The target is the sHSP domain of the mitochondrial heat shock 22 kDa protein from Pisum sativum.

Target sequence: VLSAASRRGWDARETEDALFLRLDMPGLGKEDVKISVEQNTLTIKGEEGAKESEEKEKSGRRFSSRIDLPEKLYKIDVIKAEMKNGVLKVTVPKMKEEERNNVINVKVD

Starting nanobody (VHH), numbered sequentially along the chain: QLQLVESGGGLVQAGGSMRLSCAASRNIYYVLVGWHRQAPGKQRELVAKILQSLEDYADSVKGRFTISRDNTKNTVYLQMNSLKVEDTAVYYCAASDFFLTDDYWGQGTQVTVSS

Predicted complex (target, then binder):
Amino acid sequence: VLSAASRRGWDARETEDALFLRLDMPGLGKEDVKISVEQNTLTIKGEEGAKESEEKEKSGRRFSSRIDLPEKLYKIDVIKAEMKNGVLKVTVPKMKEEERNNVINVKVD
Amino acid sequence: QLQLVESGGGLVQAGGSMRLSCAASRNIYYVLVGWHRQAPGKQRELVAKILQSLEDYADSVKGRFTISRDNTKNTVYLQMNSLKVEDTAVYYCAASDFFLTDDYWGQGTQVTVSS
């Protein structure tokens, strides 16, 4: 078990409904983090004090990660993220089984 | 099913280097893969893990060990440099279905570091 002093870690777990990512970003708040998705690639960037001052060319912490998500398994348009106490939690909902199989039921009238 | 086979263990002198390999039975690009180790009388501990661009290491091995992968061979590597006697352990490769823990384990490979 890693000590609390090594809070630069990450973790990932998946349930039936969603993929959950946790990234430790000690010292950063939600205003310091940018998250985007392009073509199923999740990009997470964090930089201490980047948005508040042009004069903050300090030795602030920087985080940058890219995660490719498999196609047709996740609902990338409804990804949610929460930053709290220096921990970024990202939730990536999964597509329902019906949506993944590309099966469309046609009504018969 | 995912099968994992470790190789590359053996005897090495302190200060030396060794590379462990974990060959997977299918594509592991979206699979979280980790190396764990268990020394005699100790609890099994995570040494390193990798998921695409994300890597993490136990503090005891940072700067000495490097986890990497070759997607064309479905293989994850653990490059161990500057080995110490306390690195002596059975090393296990573990993987889960994309982001889950410990669903699949290899049989382990012994690494023994002599002084």

All structures and effects on binding described here are computed rather than measured.

The first step applies Y30V+K49F+D56W+F99W to the starting nanobody, which is the initial baseline, and predicted binding suffers greatly. In the baseline, binder Y30 rests against target D68, L69 and P70, binder K49 and D56 contact target W10, and K49 also forms a salt bridge with target D11. A phenylalanine cannot keep that charge pair, which may contribute. The variant cannot be placed reliably on the target, so its contacts are unknown.

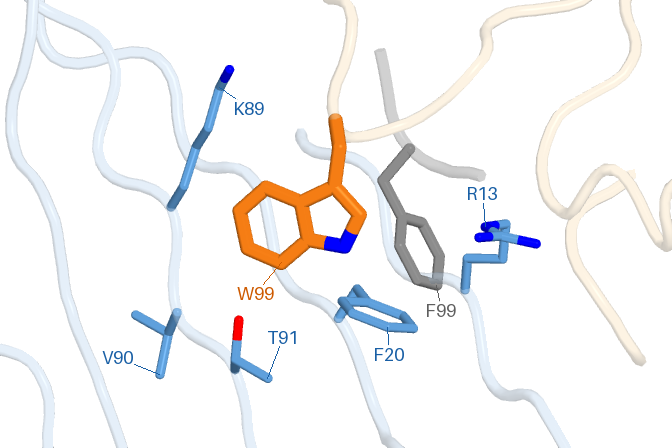
F99W near target R13, F20, K89, V90 and T91, with the old binder overlaid on the new pose, the old side chain in gray, the new one in orange and target residues in blue. Only one of the repeated predictions is pictured each time, with dashes for its possible hydrogen bonds; the text follows the consensus of the predictions, so the two can differ.

After I50W+S53Q+L54W+F98M, the predicted affinity is far lower. Before the change, binder S53 hydrogen-bonds to the backbone of target R66, binder L54 lies against target W10 and I67, and binder F98 meets target L19 and P70. No dependable pose emerges afterwards, and the loss cannot be assigned to any one replacement.

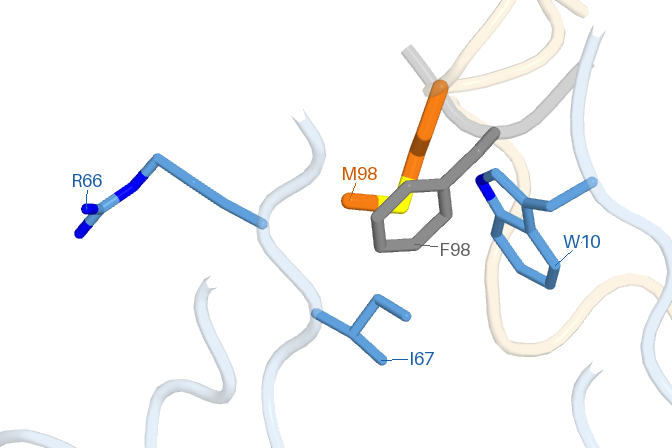
F98M with target W10, R66 and I67, the old binder overlaid on the new pose.

When T101G is introduced into the baseline, modelled binding holds about steady. Neither residue at this CDR3 position keeps a lasting contact with the target. The pose shifts, bringing binder F98 to target A12 and binder F99 to target K94, but the baseline is retained.

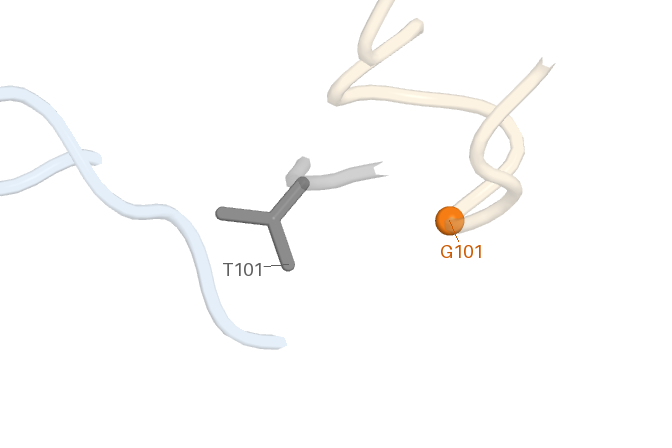
T101G with the old binder overlaid on the new pose and no target residue near enough to draw.

For the L32V+L51M+L54F variant, the computed affinity declines. All three positions keep their contact with target W10. In CDR2, M51 also reaches target A12 and I67, and F54 adds target L23 and S65. However, the pose moves, binder S53 loses its hydrogen bond to target R66, and binder F98 leaves target L19. These losses may outweigh the wider packing.

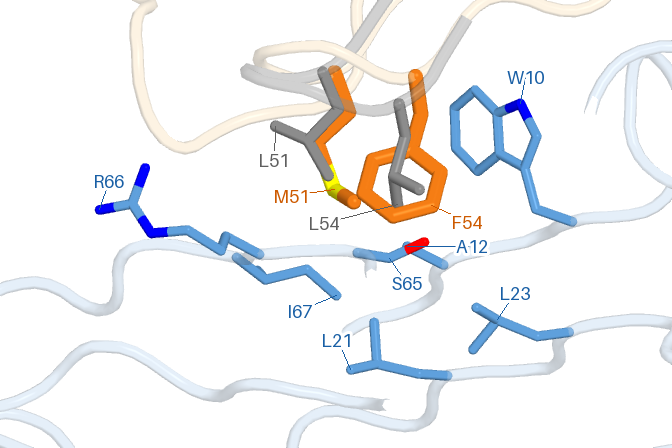
L54F and L51M among target W10, A12, L21, L23, S65, R66 and I67.

With L100H, predicted binding is essentially unaffected. The CDR3 leucine only grazes target E14, and the histidine has no persistent partner. In a shifted pose, binder D97 gains a backbone hydrogen bond to target R13 but approaches the like charge of target E14, and binder F98 loses target L19. Gains and losses may cancel, and the replacement is not kept.

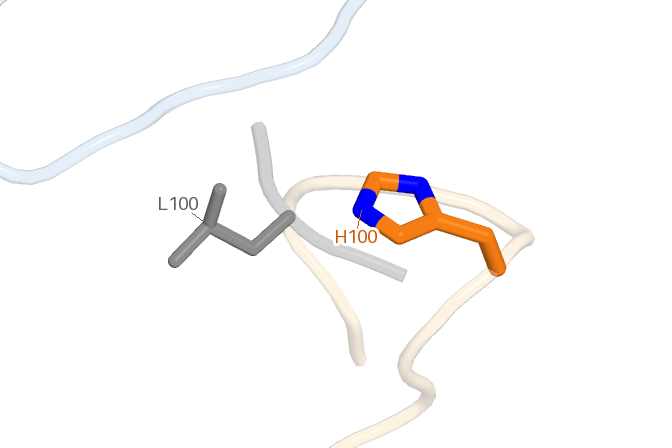
L100H with the old binder overlaid on the new pose and no target residue within drawing range.

After L32V+L54W+F99N+T101G, the predicted affinity is higher, and this variant becomes the baseline. Where binder L54 reaches only target W10 and I67, W54 also contacts L21, L23, I44 and S65 and hydrogen-bonds to the R66 backbone. The large indole appears well suited to this mostly hydrophobic strand surface. Binder N99 hydrogen-bonds to target Y74 and, through its backbone, to E14, while binder V32 stays on target W10. As the pose adjusts, binder L51 gains target I67. The replacements share the credit, and the second step shows that L54W does not help enough in every combination.

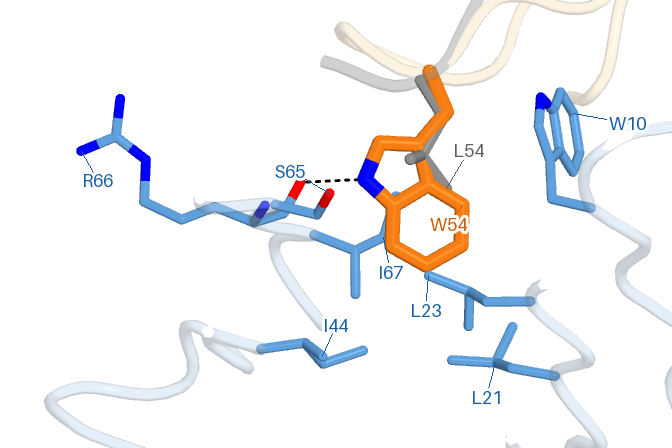
L54W among target W10, L21, L23, I44, S65, R66 and I67.

When Y30I+K49E+F98W is introduced into the new baseline, modelled binding declines sharply, and the pose becomes uncertain. K49E puts a negative charge where the lysine pairs with target D11, so repulsion is plausible. The other replacements alter two aromatic side chains that both lean on target P70, and they may also contribute.

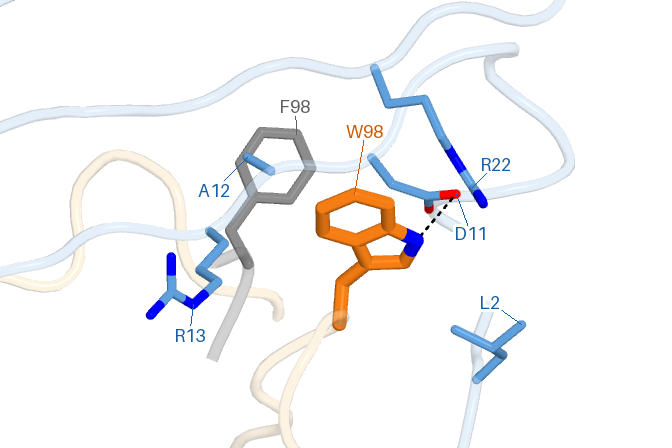
F98W with target L2, D11, A12, R13 and R22, the old binder overlaid on the new pose.

For the V31F+S96H+F98L variant, the computed affinity improves slightly, and all three replacements are carried forward. Binder L98 keeps target L19 and exchanges P70 and Y74 for A12. The backbone of binder N99 now bonds to target K94 instead of E14. Binder H96 just brushes target E14, and position 31 has no stable contact before or after. The small gain may reflect a better seating of CDR3.

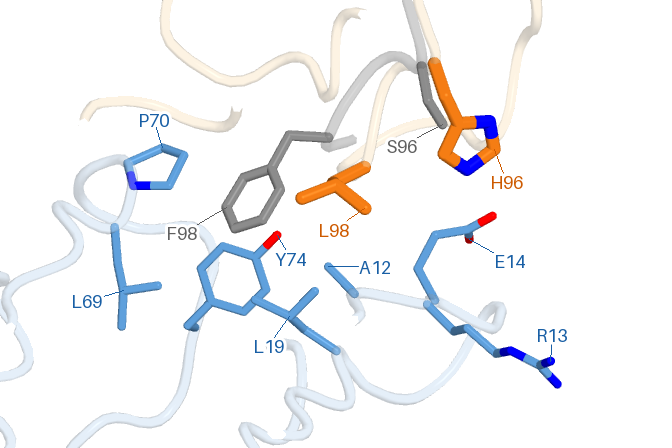
F98L and S96H with target A12, R13, E14, L19, L69, P70 and Y74.

In the case of K49W+I50K+Q52N+W54F, predicted binding suffers severely. These CDR2 replacements remove the lysine that pairs with target D11, shorten the glutamine that bonds to the backbone of target D68, and shrink the ring at position 54. Any of these could matter, but the variant has no trustworthy pose to distinguish them.

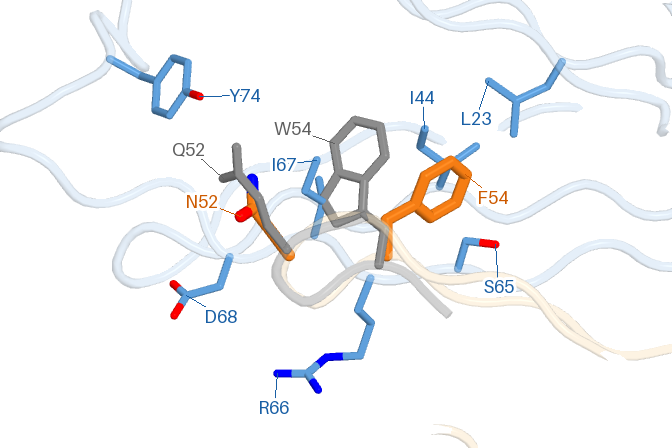
W54F and Q52N with target L23, I44, S65 to D68 and Y74, the old binder overlaid on the new pose.

After W54L+E55T+N99R+G101D, the expected affinity is much lower. Binder L54 gives up target L21, L23 and I44, along with the tryptophan's hydrogen bonds, and binder Y30 loses target D68 and L69. Binder T55 preserves the main-chain bond to target W10. Binder R99 trades target L73, Y74 and K94 for a salt bridge with E14, which apparently cannot offset the lost packing.

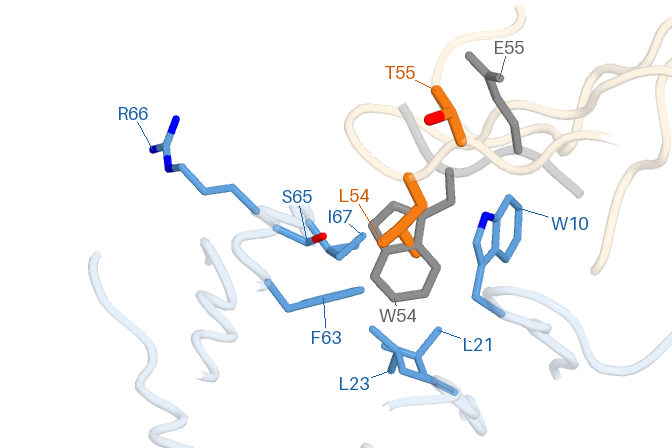
W54L and E55T with target W10, L21, L23, F63, S65, R66 and I67.

When S53T is introduced, modelled binding holds roughly steady, and the baseline stands. Serine and threonine both make only glancing contact with target R66, so the extra methyl group probably has little to act on. Binder D56 gains a salt bridge with target R7 and binder E55 moves a backbone bond from target S6 to R7, without evident benefit.

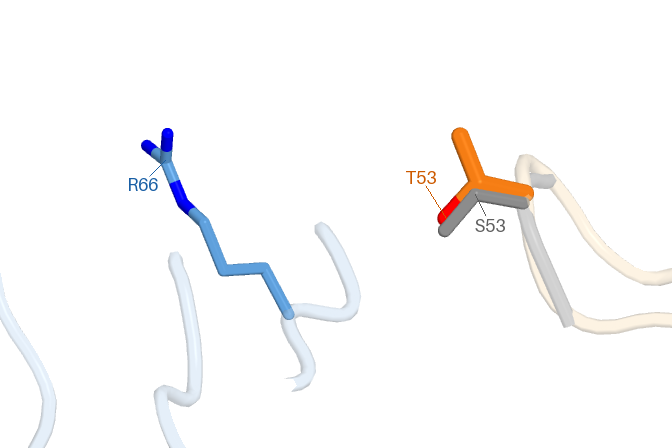
S53T beside target R66.

For the W54I variant, the predicted affinity declines. Isoleucine still touches target W10, S65 and I67, but it misses L21, L23 and I44 and lacks the hydrogen bonds to S65 and R66. Binder L51 also parts from target I67. This single replacement isolates position 54 and suggests that hydrophobicity alone is insufficient there, with the reach and hydrogen bonding of tryptophan both likely to count.

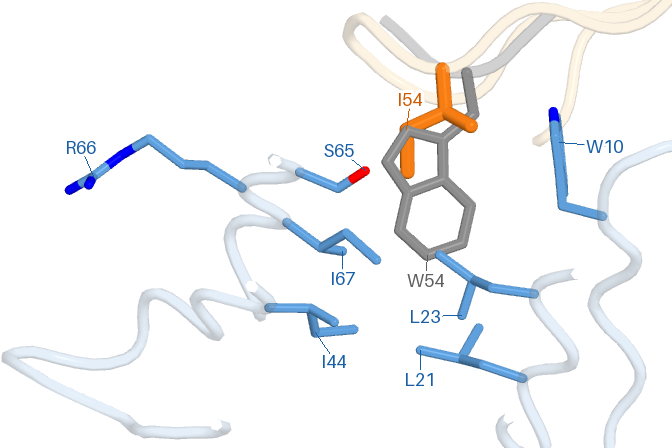
W54I among target W10, L21, L23, I44, S65, R66 and I67.

With W54L+H96Q+N99R, computed binding suffers heavily. Leucine again covers only part of the surface under the tryptophan, and binder L98 loses target A12. Binder R99 lies against target P70 and L73 and keeps the backbone bond to K94, while binder Q96 scarcely meets the target. The drop exceeds that for W54I, so the CDR3 replacements may add to the cost.

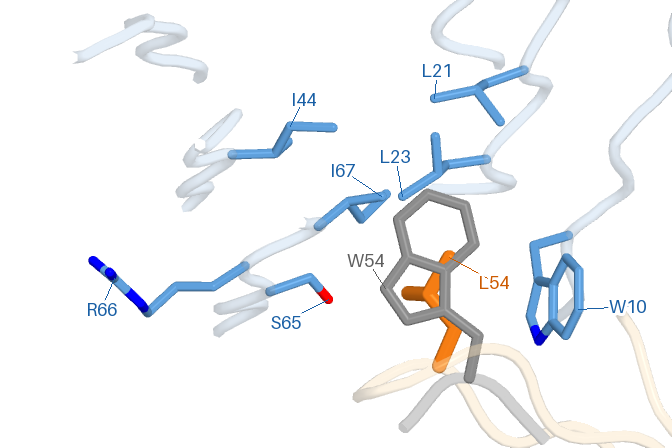
W54L with target W10, L21, L23, I44, S65, R66 and I67.

After D102R, the predicted affinity is slightly higher, and the replacement joins the baseline. Neither aspartate nor arginine at this CDR3 position contacts the target consistently, so direct contacts do not explain the gain. A longer-range effect of the charge reversal is possible.

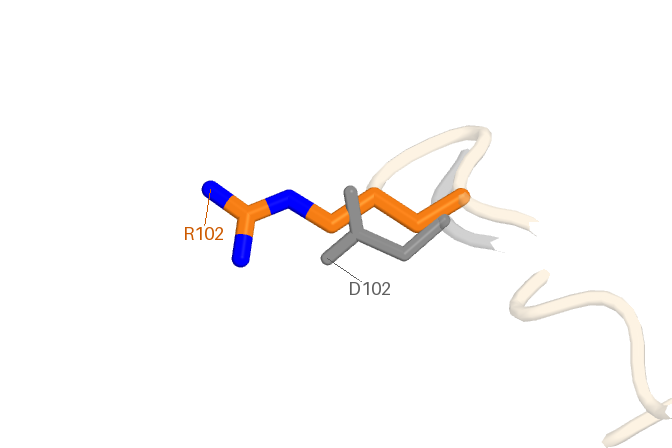
D102R, with no target residue close enough to be shown.

When W54L+D97S+N99R+R102K is introduced into this baseline, modelled binding declines steeply. Binder L54 retains only target W10 and I67. Binder R99 contacts target P70 and L73 but lacks the backbone bond to K94, and binder H96 loses the hydrogen bond that it makes to target E14 in the baseline. Binder S97 and K102 have little or no contact, which makes positions 54 and 99 the likelier causes.

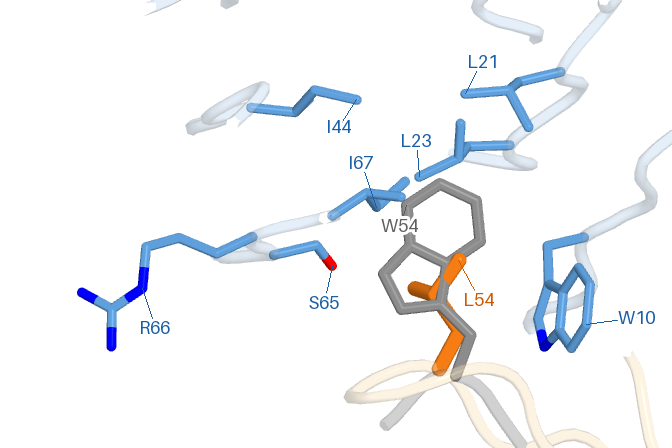
W54L shown against target W10, L21, L23, I44 and S65 to I67.

For the Y29K+Y30L+Q52W+E55H variant, the expected affinity declines. Binder Y29 in CDR1 packs and hydrogen-bonds with target D68, whereas K29 finds no steady partner despite its complementary charge. Binder L30 and W52 also leave D68, settling on target P70 and Y74 and on target L21 and I67, respectively. Binder H55 keeps the backbone bond to target W10, but in the shifted pose binder K49 loses its bonds to target W10 and D11. The loss of these polar anchors is a plausible cause.

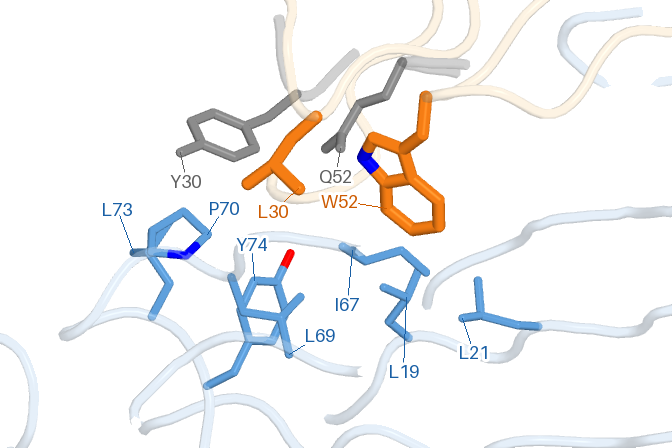
Y30L and Q52W with target L19, L21, I67, L69, P70, L73 and Y74.

In the case of Y30L+L51V+G101R, predicted binding suffers. Binder L30 holds target P70 but not D68 or L69, and binder V51 holds target W10 but not I67. New salt bridges join binder R101 to target E14 and binder E55 to target R7, yet they do not seem to repay the packing that the smaller side chains give up.

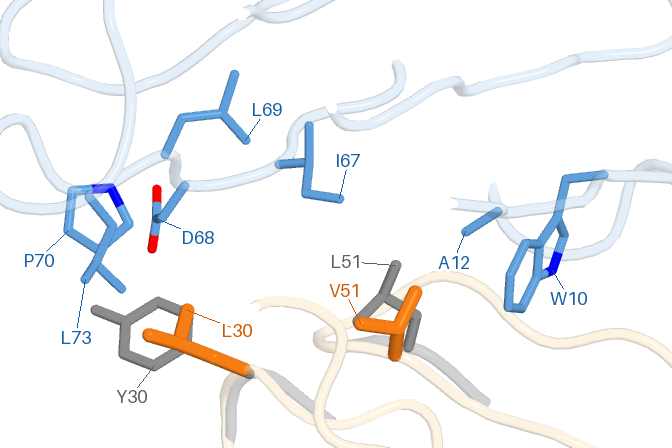
Y30L and L51V with target W10, A12, I67, D68, L69, P70 and L73.

After W54L+H96Y+N99K, the computed affinity is far lower. Position 54 is again reduced to contact with target W10 and I67. Binder Y96 stays on target E14 and bonds to its backbone, while binder K99 lies on target P70 and L73 without the bond to K94. Binder L98 comes away from target A12 and L19, so both CDR2 and CDR3 appear to be less well seated.

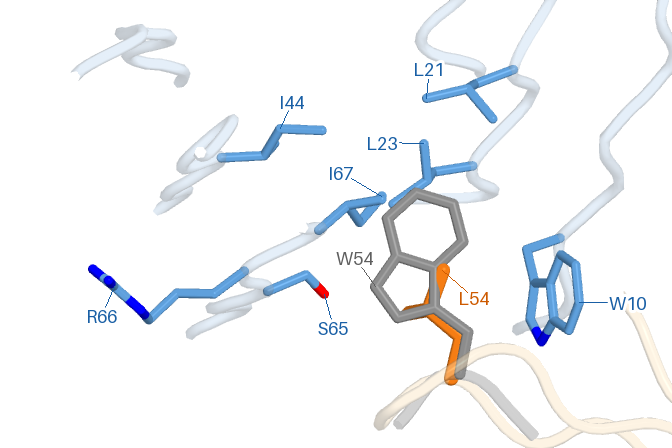
W54L beside target W10, L21, L23, I44 and S65 to I67.

When Y29R+W54L+R102N is introduced into the baseline, modelled binding declines. Binder R29 forms a salt bridge with target D68, and binder N102 has no lasting contact. Binder L54 gives up target L23, I44, S65 and R66, which probably accounts for much of the loss. The decline is milder than in the steps that combine W54L with arginine or lysine at position 99. This hints at a separate cost for those residues, although the other replacements differ too.

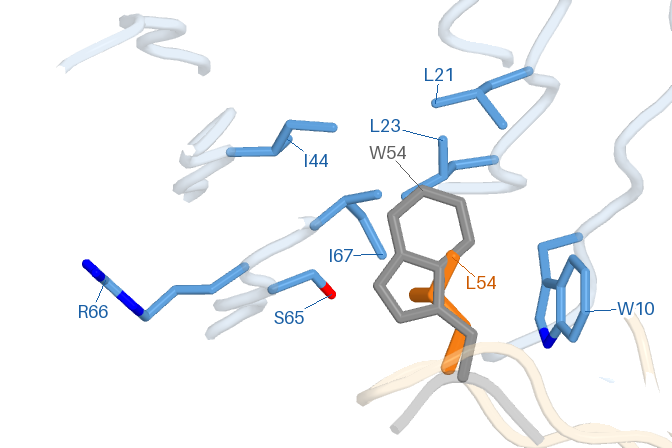
W54L amid target W10, L21, L23, I44 and S65 to I67.

The best design overall carries V31F+L32V+L54W+S96H+F98L+F99N+T101G+D102R. It is predicted to bind far better than the starting nanobody, and its interface is modelled with confidence.

Final sequence: QLQLVESGGGLVQAGGSMRLSCAASRNIYYFVVGWHRQAPGKQRELVAKILQSWEDYADSVKGRFTISRDNTKNTVYLQMNSLKVEDTAVYYCAAHDLNLGRDYWGQGTQVTVSS

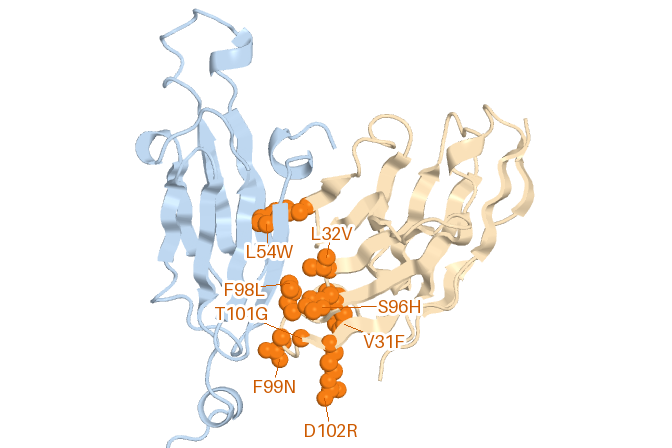
The whole final complex, with the target in pale blue, the binder in pale orange and the side chains that differ from the start as orange spheres.

The predictions favor a binder that covers the target's hydrophobic strand surface around W10, L23, I44 and I67. The clearest preference is for tryptophan at binder position 54, which spans this surface and hydrogen-bonds to the backbone of target R66. Binder L51 supports it with a side chain long enough to meet both target W10 and I67.

Around this core, the favored designs keep a positive K49 against target D11 and the W10 backbone, hydrogen-bonding Y29 and Q52 at target D68, and an aromatic Y30 across target D68 to P70. In CDR3, the best design places a hydrophobic L98 on target A12 and L19, a polar H96 on target E14, and a small, neutral N99 whose backbone bonds to target K94. These preferences come from combined replacements and are less certain individually. Arginine at binder position 102 gives a slight predicted gain without direct contact, while S53T, L100H and T101G are each about neutral.

The predictions disfavor an aliphatic residue in place of binder W54, especially together with a long basic residue at position 99. They also disfavor combinations that remove binder K49 or shrink binder Y30 and L51. In these variants, a new salt bridge at the edge of the site does not make up for lost packing at its center.